# Designing a nanobody against a YueH family protein

The target is a YueH family protein from Bacillaceae, or possibly one domain of it. The site is a largely helical surface that mixes charged and polar side chains with hydrophobic ones.

Target sequence: MKIRKNFLEGLEQKVFIYENKKEEFFVIAVPDIQWSYSFTYEEEHMQTKLMQSLKERIAPETAEILSSRILQWTTEM

Starting nanobody (VHH) sequence: QVQLQESGGGLVQAGGSLRLSCAVSGIIFSSSVMYWYRQAPGKQRELVAIIGTRGLTDYADSAKGRFTISRDNTKNTVYLQMDNLKPEDTAVYYCNAFWASRSYWGQGTQVTVSS

Predicted starting complex, target first:
Amino acid sequence: MKIRKNFLEGLEQKVFIYENKKEEFFVIAVPDIQWSYSFTYEEEHMQTKLMQSLKERIAPETAEILSSRILQWTTEM
Amino acid sequence: QVQLQESGGGLVQAGGSLRLSCAVSGIIFSSSVMYWYRQAPGKQRELVAIIGTRGLTDYADSAKGRFTISRDNTKNTVYLQMDNLKPEDTAVYYCNAFWASRSYWGQGTQVTVSS
Repeated sequence: MKIRKNFLEGLEQKVFIYENKKEEFFVIAVPDIQWSYSFTYEEEHMQTKLMQSLKERIAPETAEILSSRILQWTTEM
Repeated sequence: QVQLQESGGGLVQAGGSLRLSCAVSGIIFSSSVMYWYRQAPGKQRELVAIIGTRGLTDYADSAKGRFTISRDNTKNTVYLQMDNLKPEDTAVYYCNAFWASRSYWGQGTQVTVSS
């Protein structure tokens, strides 16, 4: 499990990224906004799906940046 | 075919300024999230700045107050204005576009800050 830091409007937020390589899925948690999401390696349109889920918690422009960063971080693992 | 071309790097004295540019083709630029990263020798690549499609920005702590990311959607170009440069800012600077759930990287431009 990896922990990344994101800044939303000047506030640091920890993003927890769990990867299960055997089962080929990710679990993402951002406790500071009470949000989590899981997805498989095979899922498509993931930024749109993450943004739709995130915008129940945070502003749309902020969700755009956070979803982009999450997906970038999963390619780094 | 997607292309990202950085320019504006070079040698500058400490306290000086540089403006980096990254011209982007082959994507819908106005729908991309743009990043600047940098990598110094022997170090991991690190985020410097982000700009969203509507202009919301964020910065690494090391860049706040000194660097400004901006974009010009009419020129398909993202910029990094770097002021009050320090020797520790010496690195290869990379432009990165996130578009349609994919990441695209430029080749990088060298920035060297002498003391």

Residues are numbered sequentially along each chain, not by an antibody convention. All structures and outcomes here are computed predictions, untested by experiment. Each design is made from the best design so far and compared with it.

## Design 1: position 98

The mutation is F to Q at position 98, in the binder's CDR3 loop, where phenylalanine rests against target Q47, S68, L71 and Q72. The design ranks far worse than the start, which is kept. No reliable binding pose emerges. Glutamine, polar and flexible, probably cannot replace the ring's broad packing surface.

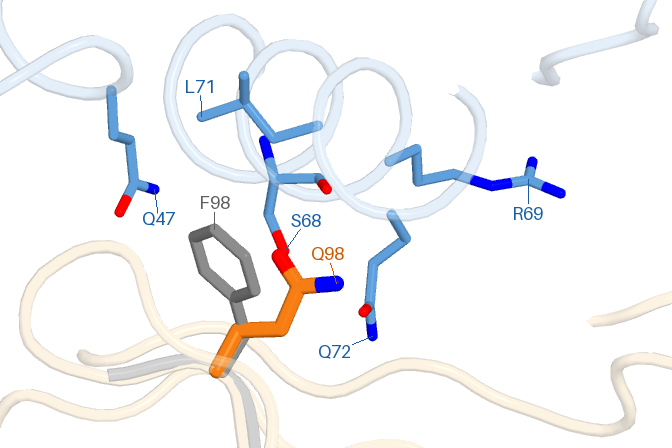
F to Q at position 98 is overlaid on the earlier pose, with the old side chain gray, the new one orange, and target Q47, S68, R69, L71 and Q72 blue. The close-ups each come from a single predicted structure, whose polar contacts are dashed; the text follows the consensus of the predictions, so the two can differ.

## Design 2: positions 35, 56 and 96

This design combines Y to R at position 35 (CDR1), L to F at position 56 (CDR2) and N to D at position 96 (CDR3). Binder Y35 hydrogen-bonds to target S68 and the R69 backbone, binder L56 lies against target E61 and I65, and binder N96 hydrogen-bonds to target Q72.

The calculation strongly disfavors the combination, so the starting design stays. The complex cannot be modelled confidently. An arginine near target R69 might be repelled, but its effect is not isolated.

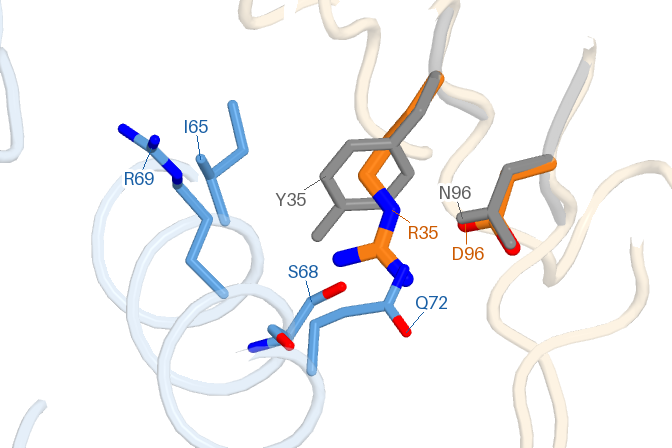
Y to R at position 35 and N to D at position 96 are overlaid on the earlier pose near target S68, R69 and Q72.

## Design 3: position 58

The mutation is D to N at position 58, where the CDR2 aspartate touches target F7. This ranks better and becomes the best design so far. Asparagine keeps the contact and adds a hydrogen bond to the target F7 backbone, while binder K64 also comes against F7. The likely advantage is that an amide of much the same size sheds the charge and can donate a hydrogen bond.

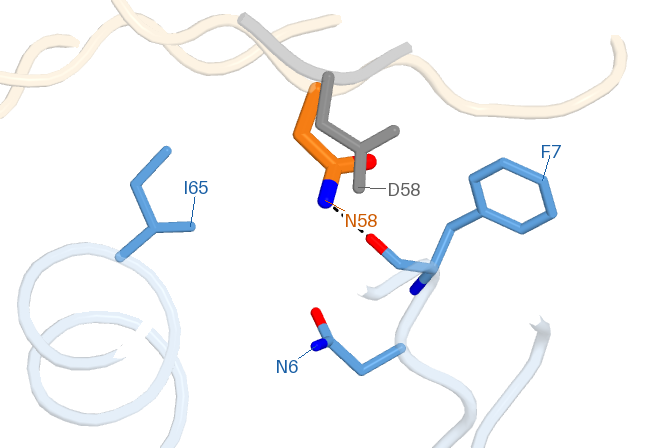
D to N at position 58 appears beside target N6, F7 and I65.

## Design 4: position 101

The mutation is S to R at position 101, in CDR3, where serine only grazes target H45, M46 and Q47. The result ranks worse than design 3 and is dropped. Arginine merely brushes target F39, M46, L71 and T75. Binder Y37 gains a hydrogen bond to target Q72, but binder F98 loses target Q47 and S68, and binder K64 loses target F7. The long side chain seems to disturb existing packing while supplying little of its own.

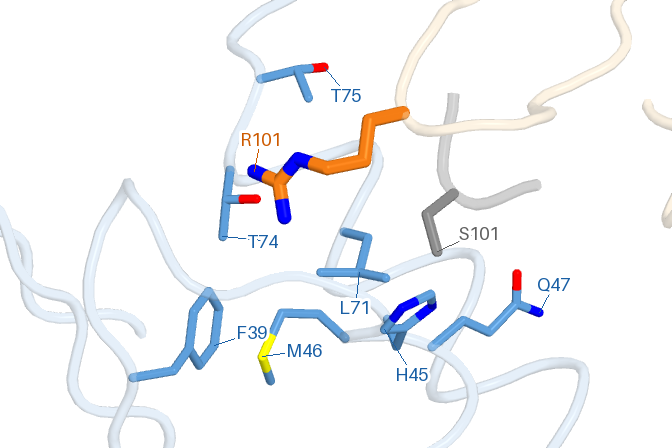
S to R at position 101 is shown with target F39, H45, M46, Q47, L71 and T75.

## Design 5: position 31

The mutation is S to T at position 31, a CDR1 residue with no persistent target contact. It is strongly disfavored, leaving design 3 in place. No dependable pose is found, and the contacts do not explain why an added methyl group costs so much.

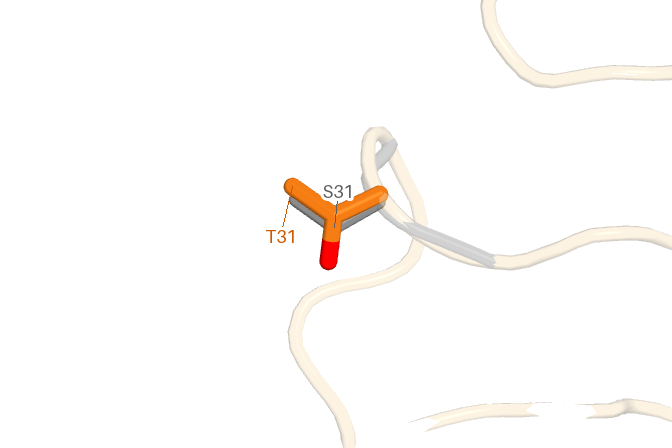
S to T at position 31 is overlaid on the earlier pose, with no target residue near enough to draw.

## Design 6: position 50

The mutation is I to D at position 50, where the CDR2 isoleucine sits against target I65 and R69. This ranks far worse than design 3 and is discarded. The binder's placement becomes uncertain. Aspartate probably removes useful nonpolar packing and buries a charge, a cost that nearby target R69 apparently does not offset.

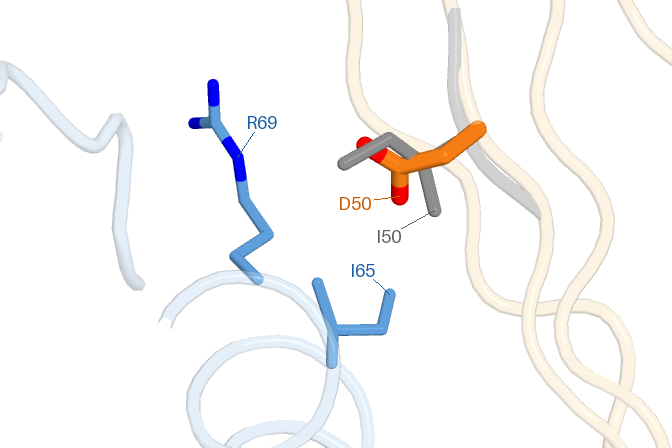
I to D at position 50 is overlaid on the earlier pose beside target I65 and R69.

## Design 7: positions 50, 98 and 101

The mutations are I to V at position 50, F to Y at position 98 and S to P at position 101. The isoleucine contacts target I65 and R69, the phenylalanine meets target Q47, S68, L71 and Q72, and the serine skims target H45 to Q47.

The calculation strongly disfavors the set, and design 3 stands. No convincing complex results. Reduced packing from valine, tyrosine's extra hydroxyl or proline's constraint on CDR3 could each contribute.

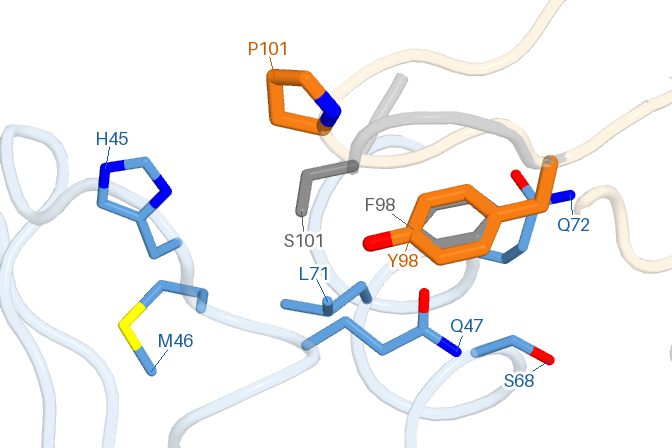
F to Y at position 98 and S to P at position 101 are overlaid on the earlier pose near target H45, Q47, S68 and Q72.

## Design 8: positions 53, 54 and 58

CDR2 receives T to S at position 53, R to K at position 54 and N to S at position 58. Beforehand, the threonine touches and hydrogen-bonds to target E64, the arginine leans on target E61, and the asparagine bonds to the target F7 backbone.

The design ranks better than design 3, and all three mutations are carried forward. The pose shifts. Binder S53 keeps the bonds to target E64, and the backbones of binder S53, K54 and G55 now bond to target E61. Binder S58 leaves target F7 and only grazes I65 and R69. Framework residue L47 of the binder settles against target R69 and Q72, while binder Y35 loses its R69 backbone bond and Q72 packing, and binder V33 loses target S68. A closer fit of CDR2 around target E61 may outweigh these losses, though no single mutation can be credited.

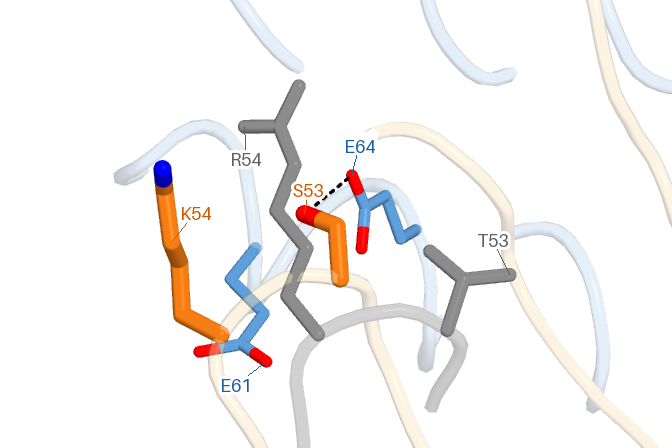
T to S at position 53 and R to K at position 54 appear with target E61 and E64.

## Design 9: positions 35, 52 and 58

The mutations are Y to H at position 35, G to A at position 52 (CDR2) and S to N at position 58. The tyrosine touches and hydrogen-bonds to target S68. The glycine scarcely reaches target E61, E64 and I65, and the serine is similarly loose against target I65 and R69.

The calculation favors this over design 8, making it the best design so far. Histidine keeps the bond to target S68, and alanine fits against target E61, E64 and I65. The restored asparagine now contacts target I65 and hydrogen-bonds to R69. In the binder framework, Q44 bonds to the target T75 backbone and touches E76, and the binder R45 backbone bonds to target Q72. Binder S53 loses its backbone bond to target E61. Together, the mutations plausibly fill small gaps and let the framework approach more closely.

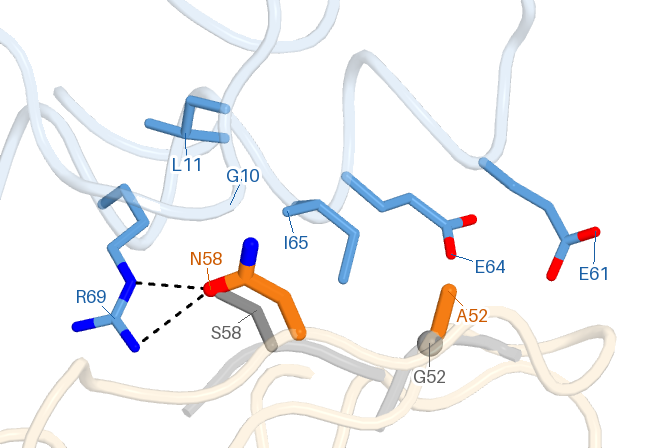
S to N at position 58 and G to A at position 52 are shown with target E61, E64, I65 and R69.

## Design 10: positions 52, 55 and 101

This design combines A to L at position 52, G to S at position 55 and S to Y at position 101. The alanine sits against target E61, E64 and I65, the glycine backbone bonds to target E61, and the serine by now hydrogen-bonds to target T48.

It ranks far worse, so design 9 is retained. The prediction settles on no trustworthy pose. Every replacement is larger than the residue it displaces, which suggests crowding.

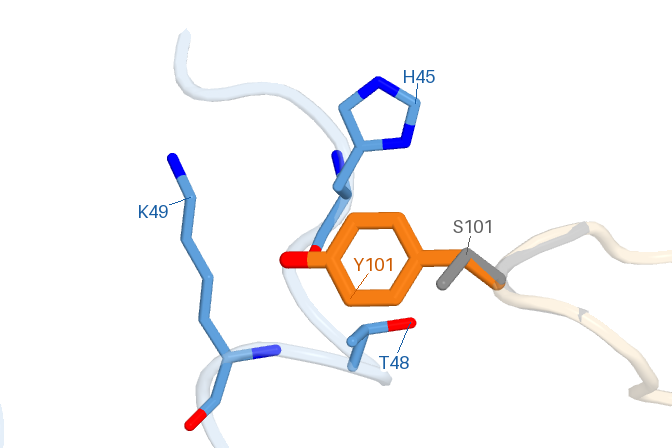
S to Y at position 101 is overlaid on the earlier pose near target H45, T48 and K49.

## Design 11: positions 54, 56 and 59

CDR2 receives K to M at position 54, L to W at position 56 and Y to D at position 59. The lysine and leucine touch target E61 and bond to it through their backbones, and the leucine also meets target I65. The tyrosine lightly brushes target R69.

The variant is strongly disfavored relative to design 9 and is set aside. Its pose is uncertain. Losing a positive charge near target E61, or adding a bulky indole there, may unsettle the loop.

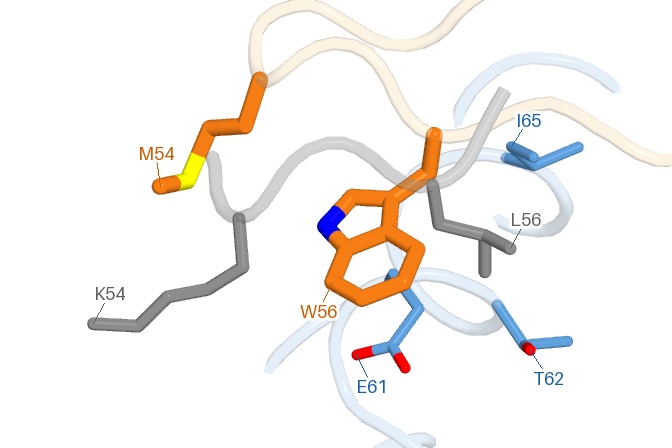
L to W at position 56 and K to M at position 54 appear beside target E61, T62 and I65.

## Design 12: positions 35, 52 and 55

The mutations are H to N at position 35, A to N at position 52 and G to Y at position 55. The histidine bonds to target S68, the alanine contacts target E61, E64 and I65, and the glycine backbone bonds to target E61.

This ranks far worse, and design 9 remains. Without a reliable complex the cause is unclear, but the CDR2 turn may lack room for larger residues or depend on glycine's backbone freedom.

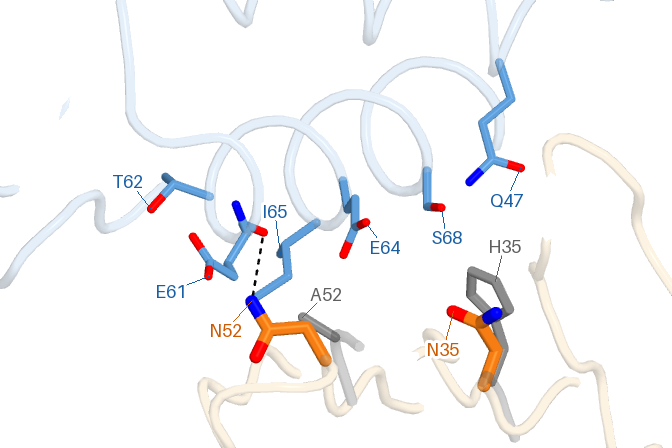
A to N at position 52 and H to N at position 35 are shown with target E61, E64, I65 and S68.

## Design 13: positions 53, 98 and 101

This design combines S to V at position 53, F to W at position 98 and S to D at position 101. Binder S53 bonds to target E64 through both backbone and side chain. In the current pose, binder F98 rests on target Q47, T48 and M51, and binder S101 bonds to target T48.

The design ranks worse than design 9 and is not kept. Tryptophan retains the ring's partners, and aspartate bonds to target H45 as well as T48. Valine touches target E64 and keeps the backbone bond but lacks the side-chain bond, and binder A52 loses target I65. These CDR2 losses may outweigh the added CDR3 contact.

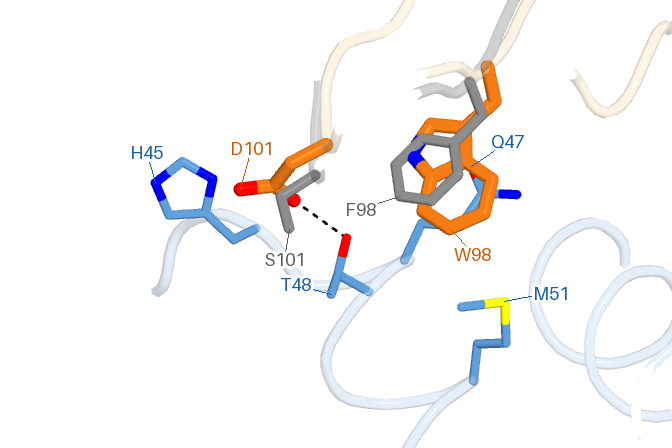
F to W at position 98 and S to D at position 101 appear with target H45, Q47, T48 and M51.

## Design 14: positions 33, 55 and 58

The mutations are V to L at position 33 (CDR1), G to Y at position 55 and N to V at position 58. Binder V33 touches target E64, the glycine backbone bonds to target E61, and the asparagine contacts target I65 and bonds to R69.

The calculation strongly disfavors them, leaving design 9 ahead. No credible pose is obtained. Tyrosine at position 55 is again a suspect, although it is never tested alone, and valine at position 58 cannot form a side-chain hydrogen bond.

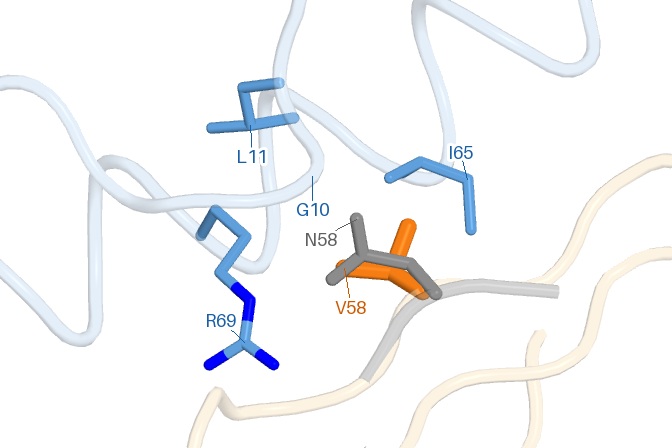
N to V at position 58 is overlaid on the earlier pose near target G10, L11, I65 and R69.

## Design 15: positions 33, 98 and 101

This design makes V to K at position 33, F to Y at position 98 and S to T at position 101. The valine meets target E64, the phenylalanine lies on target Q47, T48 and M51, and the serine bonds to target T48.

It ranks far worse than design 9 and is dropped. The binder cannot be placed with confidence. Lysine could in principle pair with target E64 but may be too long here, and tyrosine's hydroxyl may again be hard to accommodate.

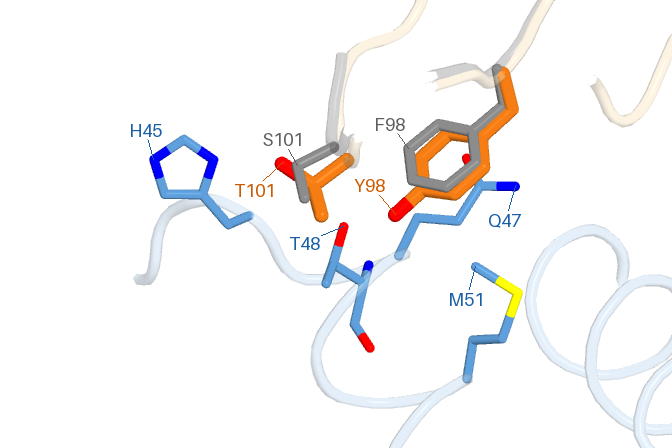
S to T at position 101 and F to Y at position 98 are overlaid on the earlier pose beside target H45, Q47, T48 and M51.

## Design 16: positions 56, 98 and 101

The mutations are L to V at position 56, F to S at position 98 and S to T at position 101. The leucine covers target E61 and I65, the phenylalanine contacts target Q47, T48 and M51, and binder S101 bonds to target T48.

Against design 9, the set is strongly disfavored. Valine holds target E61 but loses I65, serine at position 98 trades the ring's packing for a hydrogen bond to target Q47, and threonine bonds to target T48 through its backbone. Binder Q44, R45 and L47 lose contacts with target E76, Q72 and S68, respectively. Reduced nonpolar packing is a likely cause.

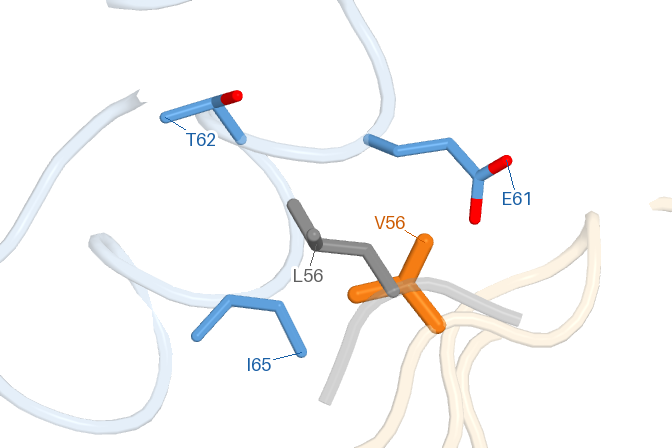
L to V at position 56 is shown with target E61, T62 and I65.

## What this target wants from a binder

Design 9 is the best overall and ranks far better than the start. It carries Y to H at position 35, G to A at position 52, T to S at position 53, R to K at position 54 and D to N at position 58, and its interface is predicted with confidence.

Final sequence: QVQLQESGGGLVQAGGSLRLSCAVSGIIFSSSVMHWYRQAPGKQRELVAIIASKGLTNYADSAKGRFTISRDNTKNTVYLQMDNLKPEDTAVYYCNAFWASRSYWGQGTQVTVSS

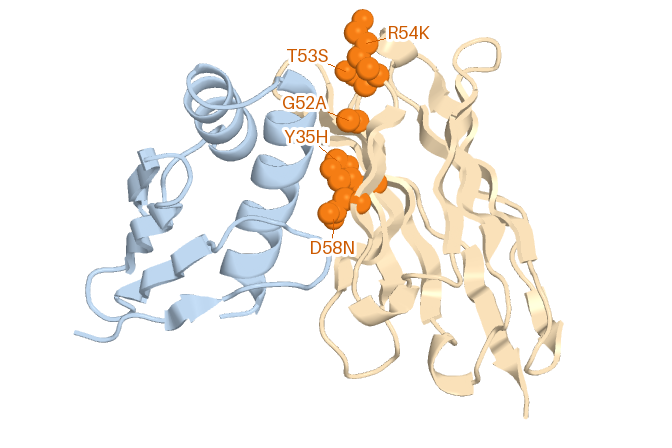
The whole final complex shows the target in pale blue and the binder in pale orange, with side chains that differ from the start as orange spheres.

The predictions favor a compact CDR2 turn whose backbone hydrogen-bonds to target E61 and E64. In the best binder, this turn has small A52, hydroxyl-bearing S53, K54 and flexible G55. Hydrophobic binder I50 and L56 cover target I65, while the ring of binder F98 lies on target Q47, T48 and M51. Modest polar side chains supply hydrogen bonds, with binder H35, N58 and S101 reaching target S68, R69 and T48, respectively. Binder framework residues Q44, R45 and L47 extend the interface along the target helix to E76.

The predictions disfavor aspartate at binder position 50, glutamine at 98, arginine at 101 and, for unclear reasons, threonine at 31, each tested alone. Combined mutations suggest, less firmly, avoiding bulk at positions 52 and 55 and keeping leucine at 56 and phenylalanine at 98.